# Mutational Analysis of a Nanobody Designed Against an Alkylhydroperoxidase

The target was an alkylhydroperoxidase from Pseudonocardiaceae.

Target sequence: MLDPGKGAAFTALGELAKAAEENSSLSSGLRELIKLRCSQLNGCEYCVRLHSAHREEAPELFDNLPEWRTHPAFTGRERAALALAEAVTLVHAGQVSRPLLEAAMREFGEAGTRELLWIAIVINSYNRLAISTRFA

Starting nanobody, numbered sequentially rather than by an antibody scheme: QVQLVESGGGLVRTGGSLRLSCAASGSNFLNLVYKWYRQAPGLQREWIATIDGFGSIFYASSVEGRFTGSRENEETVYLYLNNLEPEDTAVYYCEVEDVEEEESYWGQGTQVTVSS

Folding the sequences together gives this model.
Amino acid sequence: MLDPGKGAAFTALGELAKAAEENSSLSSGLRELIKLRCSQLNGCEYCVRLHSAHREEAPELFDNLPEWRTHPAFTGRERAALALAEAVTLVHAGQVSRPLLEAAMREFGEAGTRELLWIAIVINSYNRLAISTRFA
Amino acid sequence: QVQLVESGGGLVRTGGSLRLSCAASGSNFLNLVYKWYRQAPGLQREWIATIDGFGSIFYASSVEGRFTGSRENEETVYLYLNNLEPEDTAVYYCEVEDVEEEESYWGQGTQVTVSS
């Protein structure tokens, strides 16, 4: 099995991941929900197991994450973040619409929305690496 | 078999800082999830933070902004405890979960004492 954790590119991805979350205005819990949801959408079983381990203080959100659009535990702020993260993940199936981006900017401001986008991009990169190498 | 070594506790004045460490070996670090807990006398054990092998972190709301976790190498996770208050006095424990083996290992704990 090809080891995804070797090489300079993997190291650089880790540095990008740190940069994407450094001094983030998003709570660590929201960031983990984004990472888990992107991982679910991409079907990365390893990534889902890993990020599901972060469920301690918010088990209801983590356990019901696939139903975030309708489940009453999710706030409007969380829904805006998840909607944007899903659109980034599924960019091949549609664009990130202007209304979606504007909704995120209302909740998170310009800087927070930029952070959201980068977190989603970074986790998608990890998802692709793990899936392509069949890491488990 | 994962082997676990905790360290870094001690006595510090209010407003001070400490660095706790949890070193785990004997497994692929990408599969390891490190969880920090604390327990004050007479209270239930409290989850503080979870850090995975990629360095992703989820903090308890009670400590977010004051405590910072990081993974510096393939074996060791650090928890930086900043701006400590007497209420942070507790034994701090590291639990390491291997998400592939579905096994967990616990450290013996390290005492943190914050004086006025």

All structures and binding outcomes described here were computed, and none was measured.

## 1. Position 30

Carrying isoleucine in place of Leu30, the binder was predicted to be severely impaired in binding relative to the baseline, initially the starting design. Both versions of this CDR1 residue packed against the target's Phe135 and formed a backbone hydrogen bond to its Tyr46. The contacts therefore did not explain the loss, although isoleucine's branching next to the backbone may have suited the loop poorly.

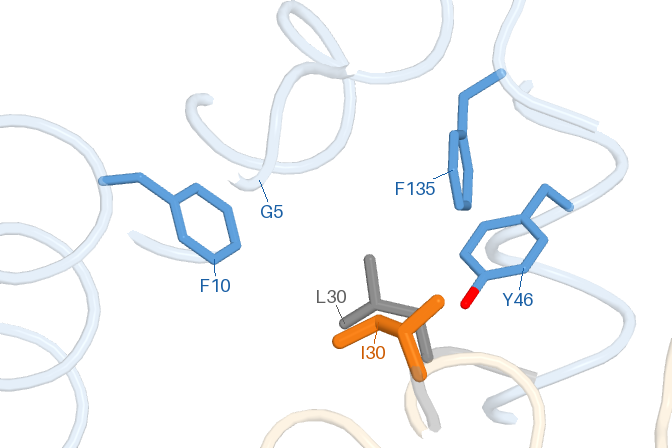
Isoleucine in place of Leu30 near target Phe10, Tyr46 and Phe135, with the old side chain gray, the new one orange and target residues blue. These views use one predicted model apiece and draw its polar contacts as dashes; a bond that most other predictions lack is treated as absent in the text.

## 2. Position 58

In comparison to the baseline, the candidate with serine in place of Phe58 showed a predicted gain in affinity. In CDR2, the phenylalanine had lain against target Ser28, Gly29, Glu32, His54 and Phe62. Serine kept only the packing on His54 but added a hydrogen bond to it, suggesting that a small polar group suited this site better than a broad ring. This candidate became the baseline.

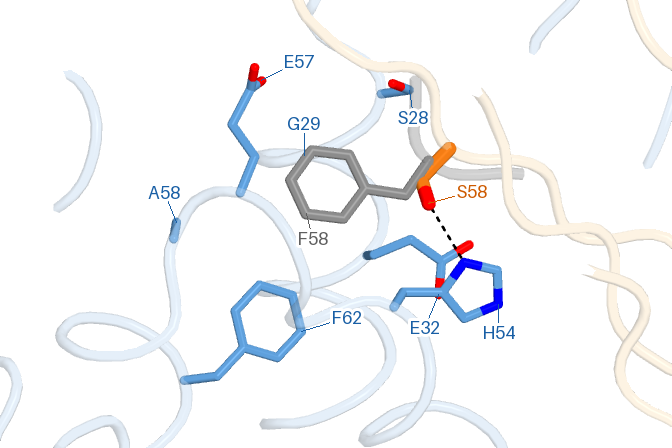
Serine in place of Phe58, with target Ser28, Gly29, Glu32, His54 and Phe62.

## 3. Position 57

The binder with leucine in place of Ile57 roughly matched the baseline in modelled binding. Either side chain at this CDR2 position only grazed the target around Ser28, Glu32 and His54, so exchanging isomers probably altered little. The mutation was not retained.

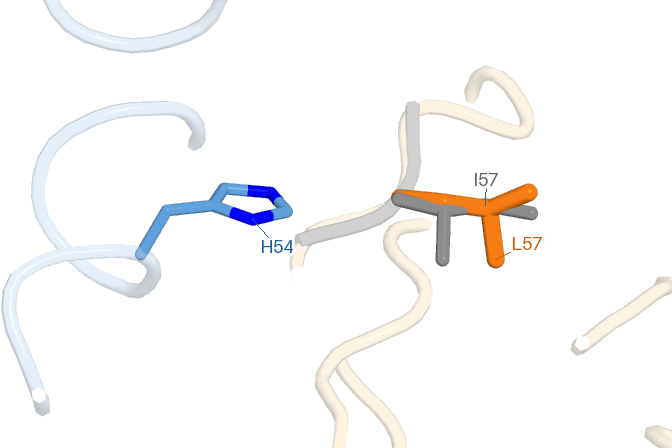
Leucine in place of Ile57, with target His54.

## 4. Position 58

According to the prediction, the variant with tyrosine in place of Ser58 bound worse than the baseline. The ring recovered the target contacts that phenylalanine had made but gave up serine's hydrogen bond to His54. The binder's Tyr37 also lost its bond to target Glu56. Wider packing apparently did not compensate, and serine stayed.

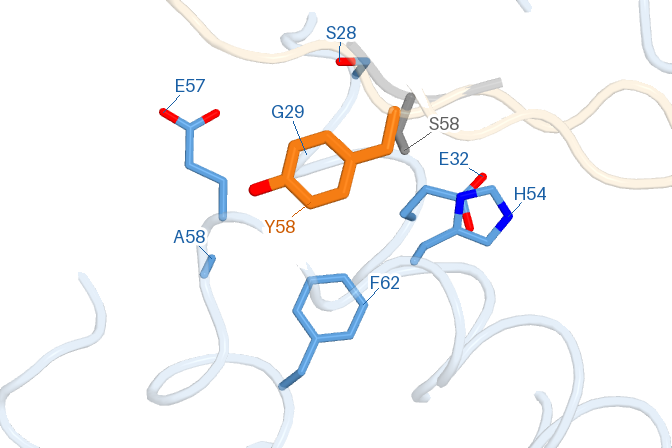
Tyrosine in place of Ser58, with target Ser28, Gly29, Glu32, His54 and Phe62.

## 5. Positions 50 and 58

With asparagine in place of Thr50 and aspartate in place of Ser58, the binder was impaired in predicted binding relative to the baseline. Asn50 kept threonine's packing on target His54 and added a hydrogen bond to the Ala53 backbone. Asp58 exchanged the bond to His54 for bonds to target Ser28 and the Gly29 backbone. It also lay against the target's Glu32, where like charges may have repelled, but neither CDR2 mutation could be blamed alone. Both were discarded.

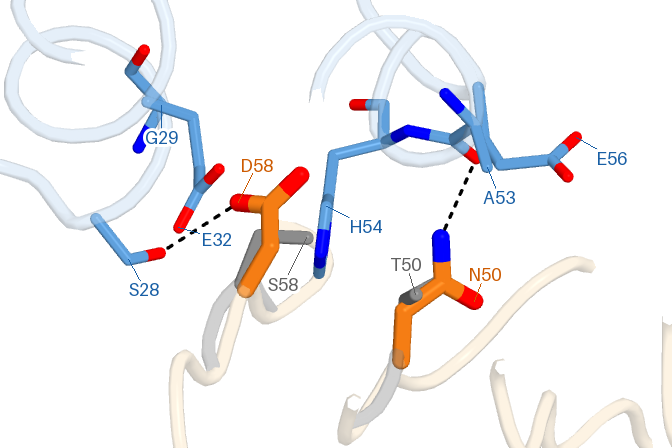
Asparagine in place of Thr50 and aspartate in place of Ser58, with target Ser28, Gly29, Glu32, Ala53 and His54.

## 6. Positions 31 and 99

Compared with the baseline, the candidate with proline in place of Asn31 and phenylalanine in place of Val99 showed a large computed loss of affinity. In CDR3, Phe99 packed on target Tyr46 and Arg49, whereas valine had only brushed Arg49. Pro31 lacked even asparagine's faint contact with target Tyr46 and Phe135, and the neighbouring Leu30 lost its hold on both. The binder's Ser61 also lost its backbone bond to target Glu57. Either proline's rigidity or the new ring could have displaced CDR1, and neither was kept.

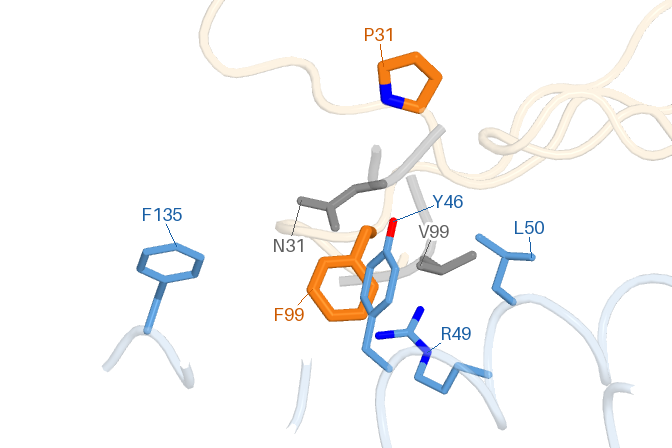
Proline in place of Asn31 and phenylalanine in place of Val99, with target Tyr46, Arg49, Leu50 and Phe135.

## 7. Position 53

The binder with glutamate in place of Gly53 fell far short of the baseline in modelled binding. This CDR2 glycine had scarcely reached target Leu50, whereas glutamate packed on it and hydrogen-bonded to Tyr46. However, the binder's Leu30 again lost its contacts with Tyr46 and Phe135. The long, charged side chain probably intruded on space needed to seat CDR1, and glycine was retained.

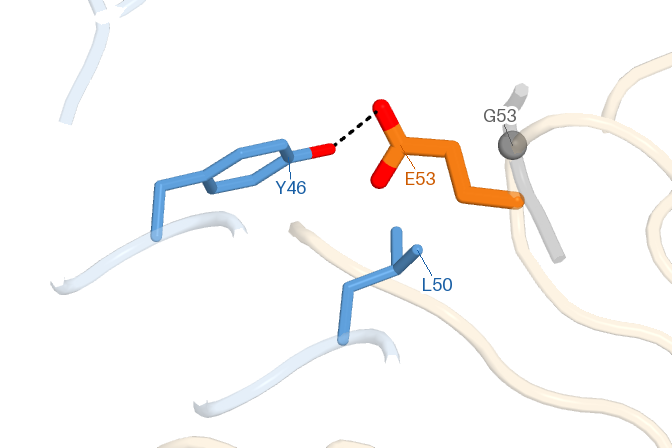
Glutamate in place of Gly53, with target Tyr46 and Leu50.

## 8. Position 50

The variant with serine in place of Thr50 was predicted to bind much as the baseline did. Threonine's packing on target His54 faded to marginal contact with Ala53, His54 and Glu56, while the binder's Val99 gained packing on target Leu50. The missing methyl group seemed dispensable, but the baseline stood.

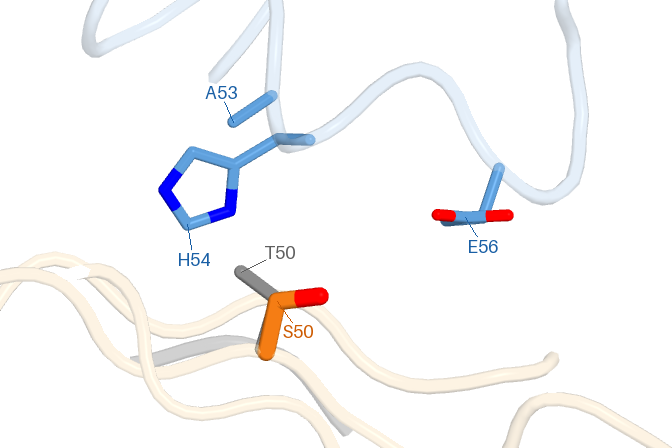
Serine in place of Thr50, with target Ala53, His54 and Glu56.

## 9. Position 33

Carrying leucine in place of Val33, the binder was essentially unchanged from the baseline in predicted binding. Both CDR1 side chains rested on target Ala53. Hydrogen bonds from the binder's Lys35 to the Ala53 backbone and from its Tyr37 to target Glu56 disappeared without evident cost, suggesting that neither was essential. Valine was kept.

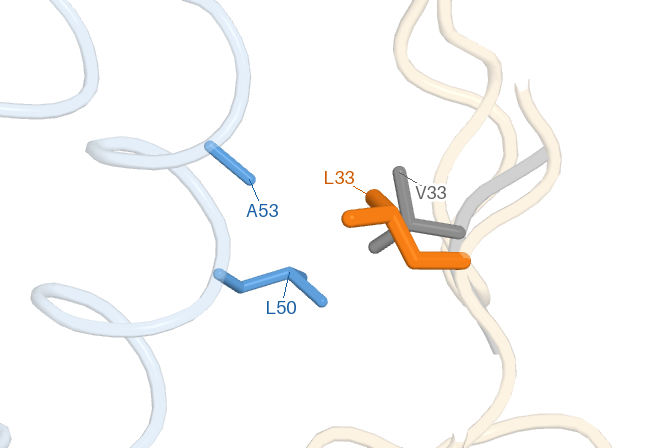
Leucine in place of Val33, with target Leu50 and Ala53.

## 10. Position 58

Relative to the baseline, the candidate with tryptophan in place of Ser58 showed a steep drop in computed affinity. The indole spread over target Ser28, Gly29, Glu32, Phe62 and the stretch from His54 to Ala58, but the hydrogen bond to His54 was lost, as was that between binder Tyr37 and target Glu56. Its extensive contact may have reflected crowding more than fit, and the mutation was dropped.

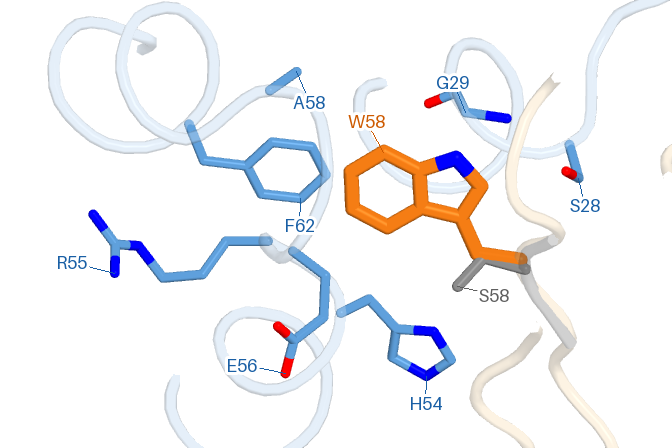
Tryptophan in place of Ser58, with target Ser28, Gly29, His54, Glu56 and Phe62.

## 11. Position 52

The binder with tyrosine in place of Asp52 greatly underperformed the baseline in modelled binding. Despite lying near the like-charged target Glu32, this CDR2 aspartate had packed on Leu50 and His54 and hydrogen-bonded to the latter. The mutant could not be placed reliably on the target, so its contacts were unknown. A ring may have been too large for the site, and aspartate stayed.

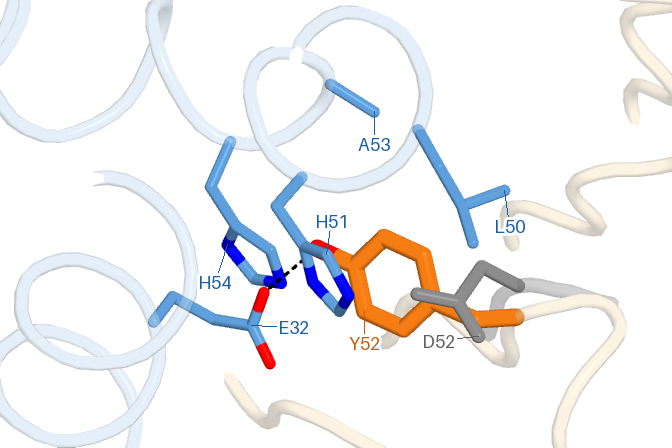
Tyrosine in place of Asp52, with target Glu32, Leu50 and His54.

## 12. Position 59

According to the prediction, the variant with alanine in place of Tyr59 bound about as well as the baseline. This CDR2 position hydrogen-bonded to target Ser28 through its backbone, an interaction that survived removal of the ring. The mutation was not carried forward.

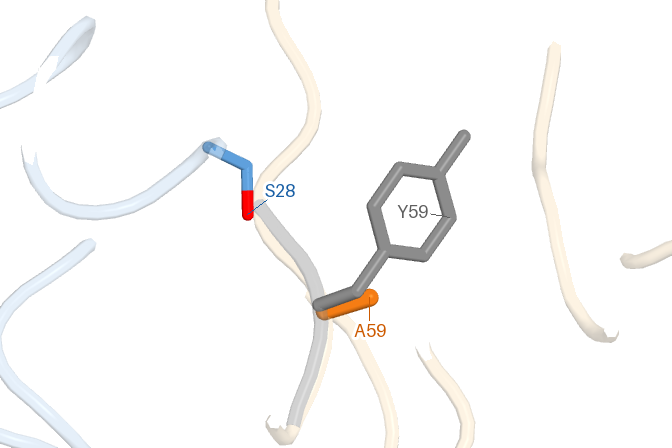
Alanine in place of Tyr59, with target Ser28.

## 13. Position 59

With phenylalanine in place of Tyr59, the binder's predicted binding remained level with the baseline. The backbone bond to target Ser28 again persisted. Together with the alanine result, this implied that neither hydroxyl nor ring contributed much, and the baseline was unchanged.

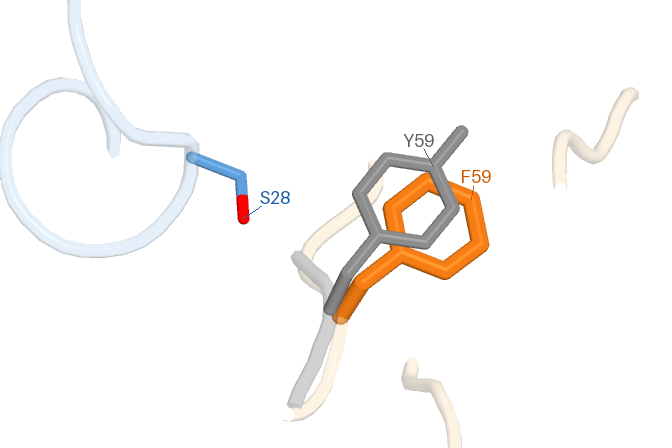
Phenylalanine in place of Tyr59, with target Ser28.

## 14. Positions 31 and 54

In comparison to the baseline, the candidate with phenylalanine in place of Asn31 and leucine in place of Phe54 showed a computed gain in affinity. Where asparagine had hardly touched the target, Phe31 packed on Tyr46, Phe135 and Ala136. Leu54, in CDR2, retained contact with target Tyr46, Leu50 and Tyr126 and also reached Phe10. Target Arg49 lost its salt bridge with binder Glu100 but gained a hydrogen bond to the Val99 backbone. Better coverage of this hydrophobic patch was a plausible cause, though the mutations were never tested separately. Both entered the baseline.

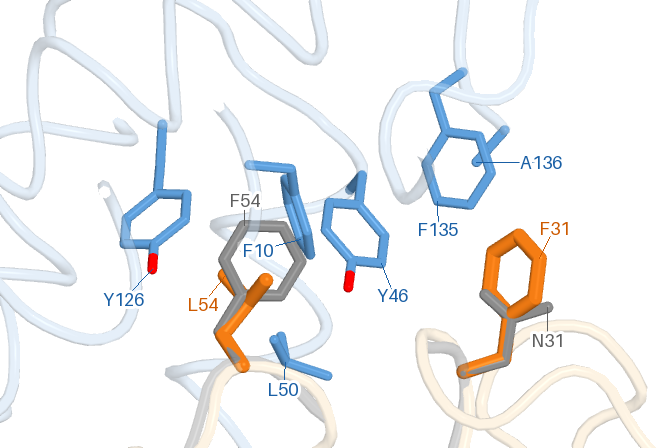
Phenylalanine in place of Asn31 and leucine in place of Phe54, with target Phe10, Tyr46, Leu50, Tyr126, Phe135 and Ala136.

## 15. Positions 29 and 57

The binder with tyrosine in place of Phe29 and leucine in place of Ile57 approximately equalled the baseline in modelled binding. In CDR1, Phe29 had made no stable contact, and tyrosine merely skimmed target Gly5 and Phe10. Position 57 remained as peripheral as before. Neither mutation was adopted.

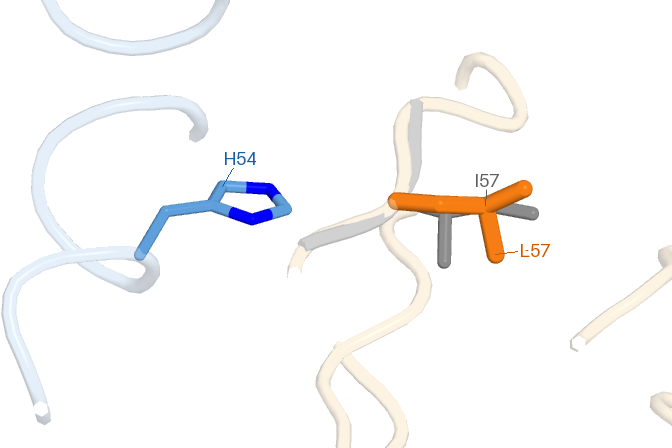
Leucine in place of Ile57, with target His54.

## 16. Positions 34 and 97

The variant with threonine in place of Tyr34 and leucine in place of Glu97 was predicted to bind comparably to the baseline. These CDR1 and CDR3 positions had no persistent contact with the target before or after, which probably explained their tolerance. The baseline was retained.

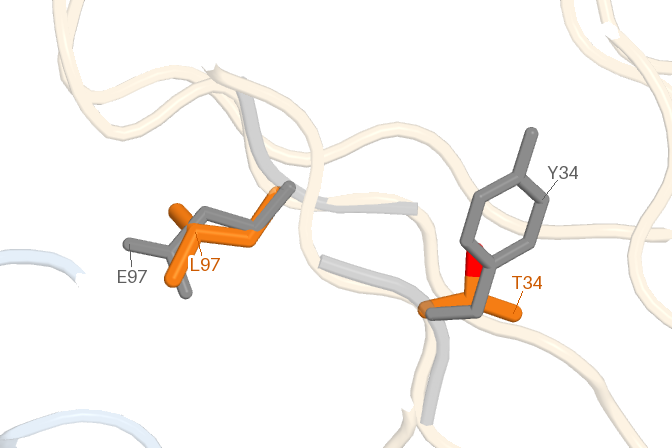
Threonine in place of Tyr34 and leucine in place of Glu97, with no target residue near enough to be drawn.

## 17. Positions 31 and 58

Carrying tyrosine in place of both Phe31 and Ser58, the binder was impaired in predicted binding relative to the baseline. Tyr31 preserved the packing on target Tyr46, Phe135 and Ala136. Tyr58 gained hydrogen bonds to the target's Glu32 and Lys35 but lost the one to His54. Since Tyr58 alone had been unfavourable earlier, it was the likelier cause. Both mutations were discarded.

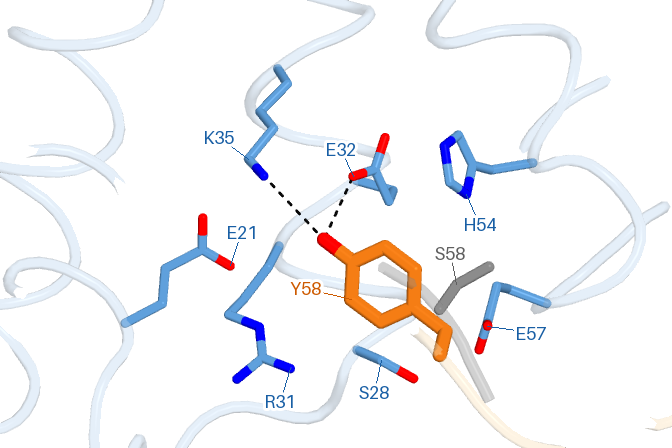
Tyrosine in place of Ser58, with target Ser28, Glu32, Lys35 and His54.

## 18. Positions 31 and 35

Against the baseline, the candidate with leucine in place of Phe31 and arginine in place of Lys35 showed no appreciable change in computed affinity. Leu31 still packed on target Tyr46 and Phe135, though not Ala136. In CDR1, Arg35 preserved lysine's salt bridge to target Glu56 and its bond to the Ala53 backbone. Hydrogen bonds from binder Tyr37 and Val99 lapsed, but conserving hydrophobicity and charge apparently sufficed. Neither mutation was kept.

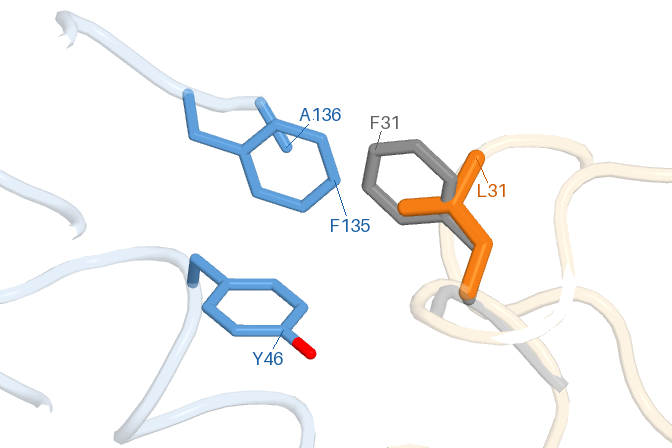
Leucine in place of Phe31, with target Tyr46, Phe135 and Ala136.

## The final design and the target's preferences

The best design was candidate 14, which differed from the starting nanobody by Phe31, Leu54 and Ser58. It was predicted to bind far better than the start, through a confidently modelled interface.

Final sequence: QVQLVESGGGLVRTGGSLRLSCAASGSNFLFLVYKWYRQAPGLQREWIATIDGLGSISYASSVEGRFTGSRENEETVYLYLNNLEPEDTAVYYCEVEDVEEEESYWGQGTQVTVSS

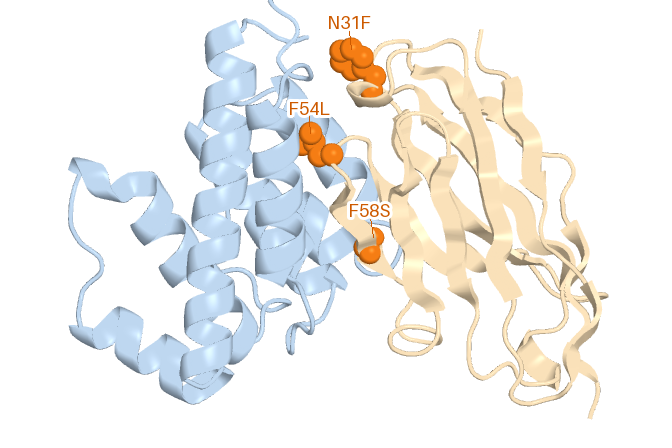
The final complex, with the target pale blue, the binder pale orange and side chains that differ from the start as orange spheres.

The predictions favoured hydrophobic coverage of the target patch formed by Phe10, Tyr46, Leu50, Tyr126 and Phe135. The binder supplied this through Leu30, which also made a backbone bond to Tyr46, and through Phe31 and Leu54. Leucine appeared acceptable at position 31 too. Around target His54, the predictions preferred compact hydrogen-bonding side chains, namely Asp52 and Ser58.

Further polar contacts completed the interface. A positive residue at binder position 35 paired with target Glu56, while Ser56 bonded to the target's Glu32 and Lys35. Framework residues Trp47, Ser61 and Glu64 engaged target Glu56, Glu57 and Ser28, although their importance was not tested. Binder positions 29, 33, 34, 57, 59 and 97 tolerated the mutations tried, as did position 50 with serine.

The predictions argued against isoleucine at binder position 30, tyrosine at 52, glutamate for Gly53 and aromatic rings at 58, as well as the pairings of Asn50 with Asp58 and Pro31 with Phe99. Additional contacts did not reliably improve predicted binding, particularly when they came at the expense of Leu30's hold on the target or the hydrogen bond from Ser58 to target His54.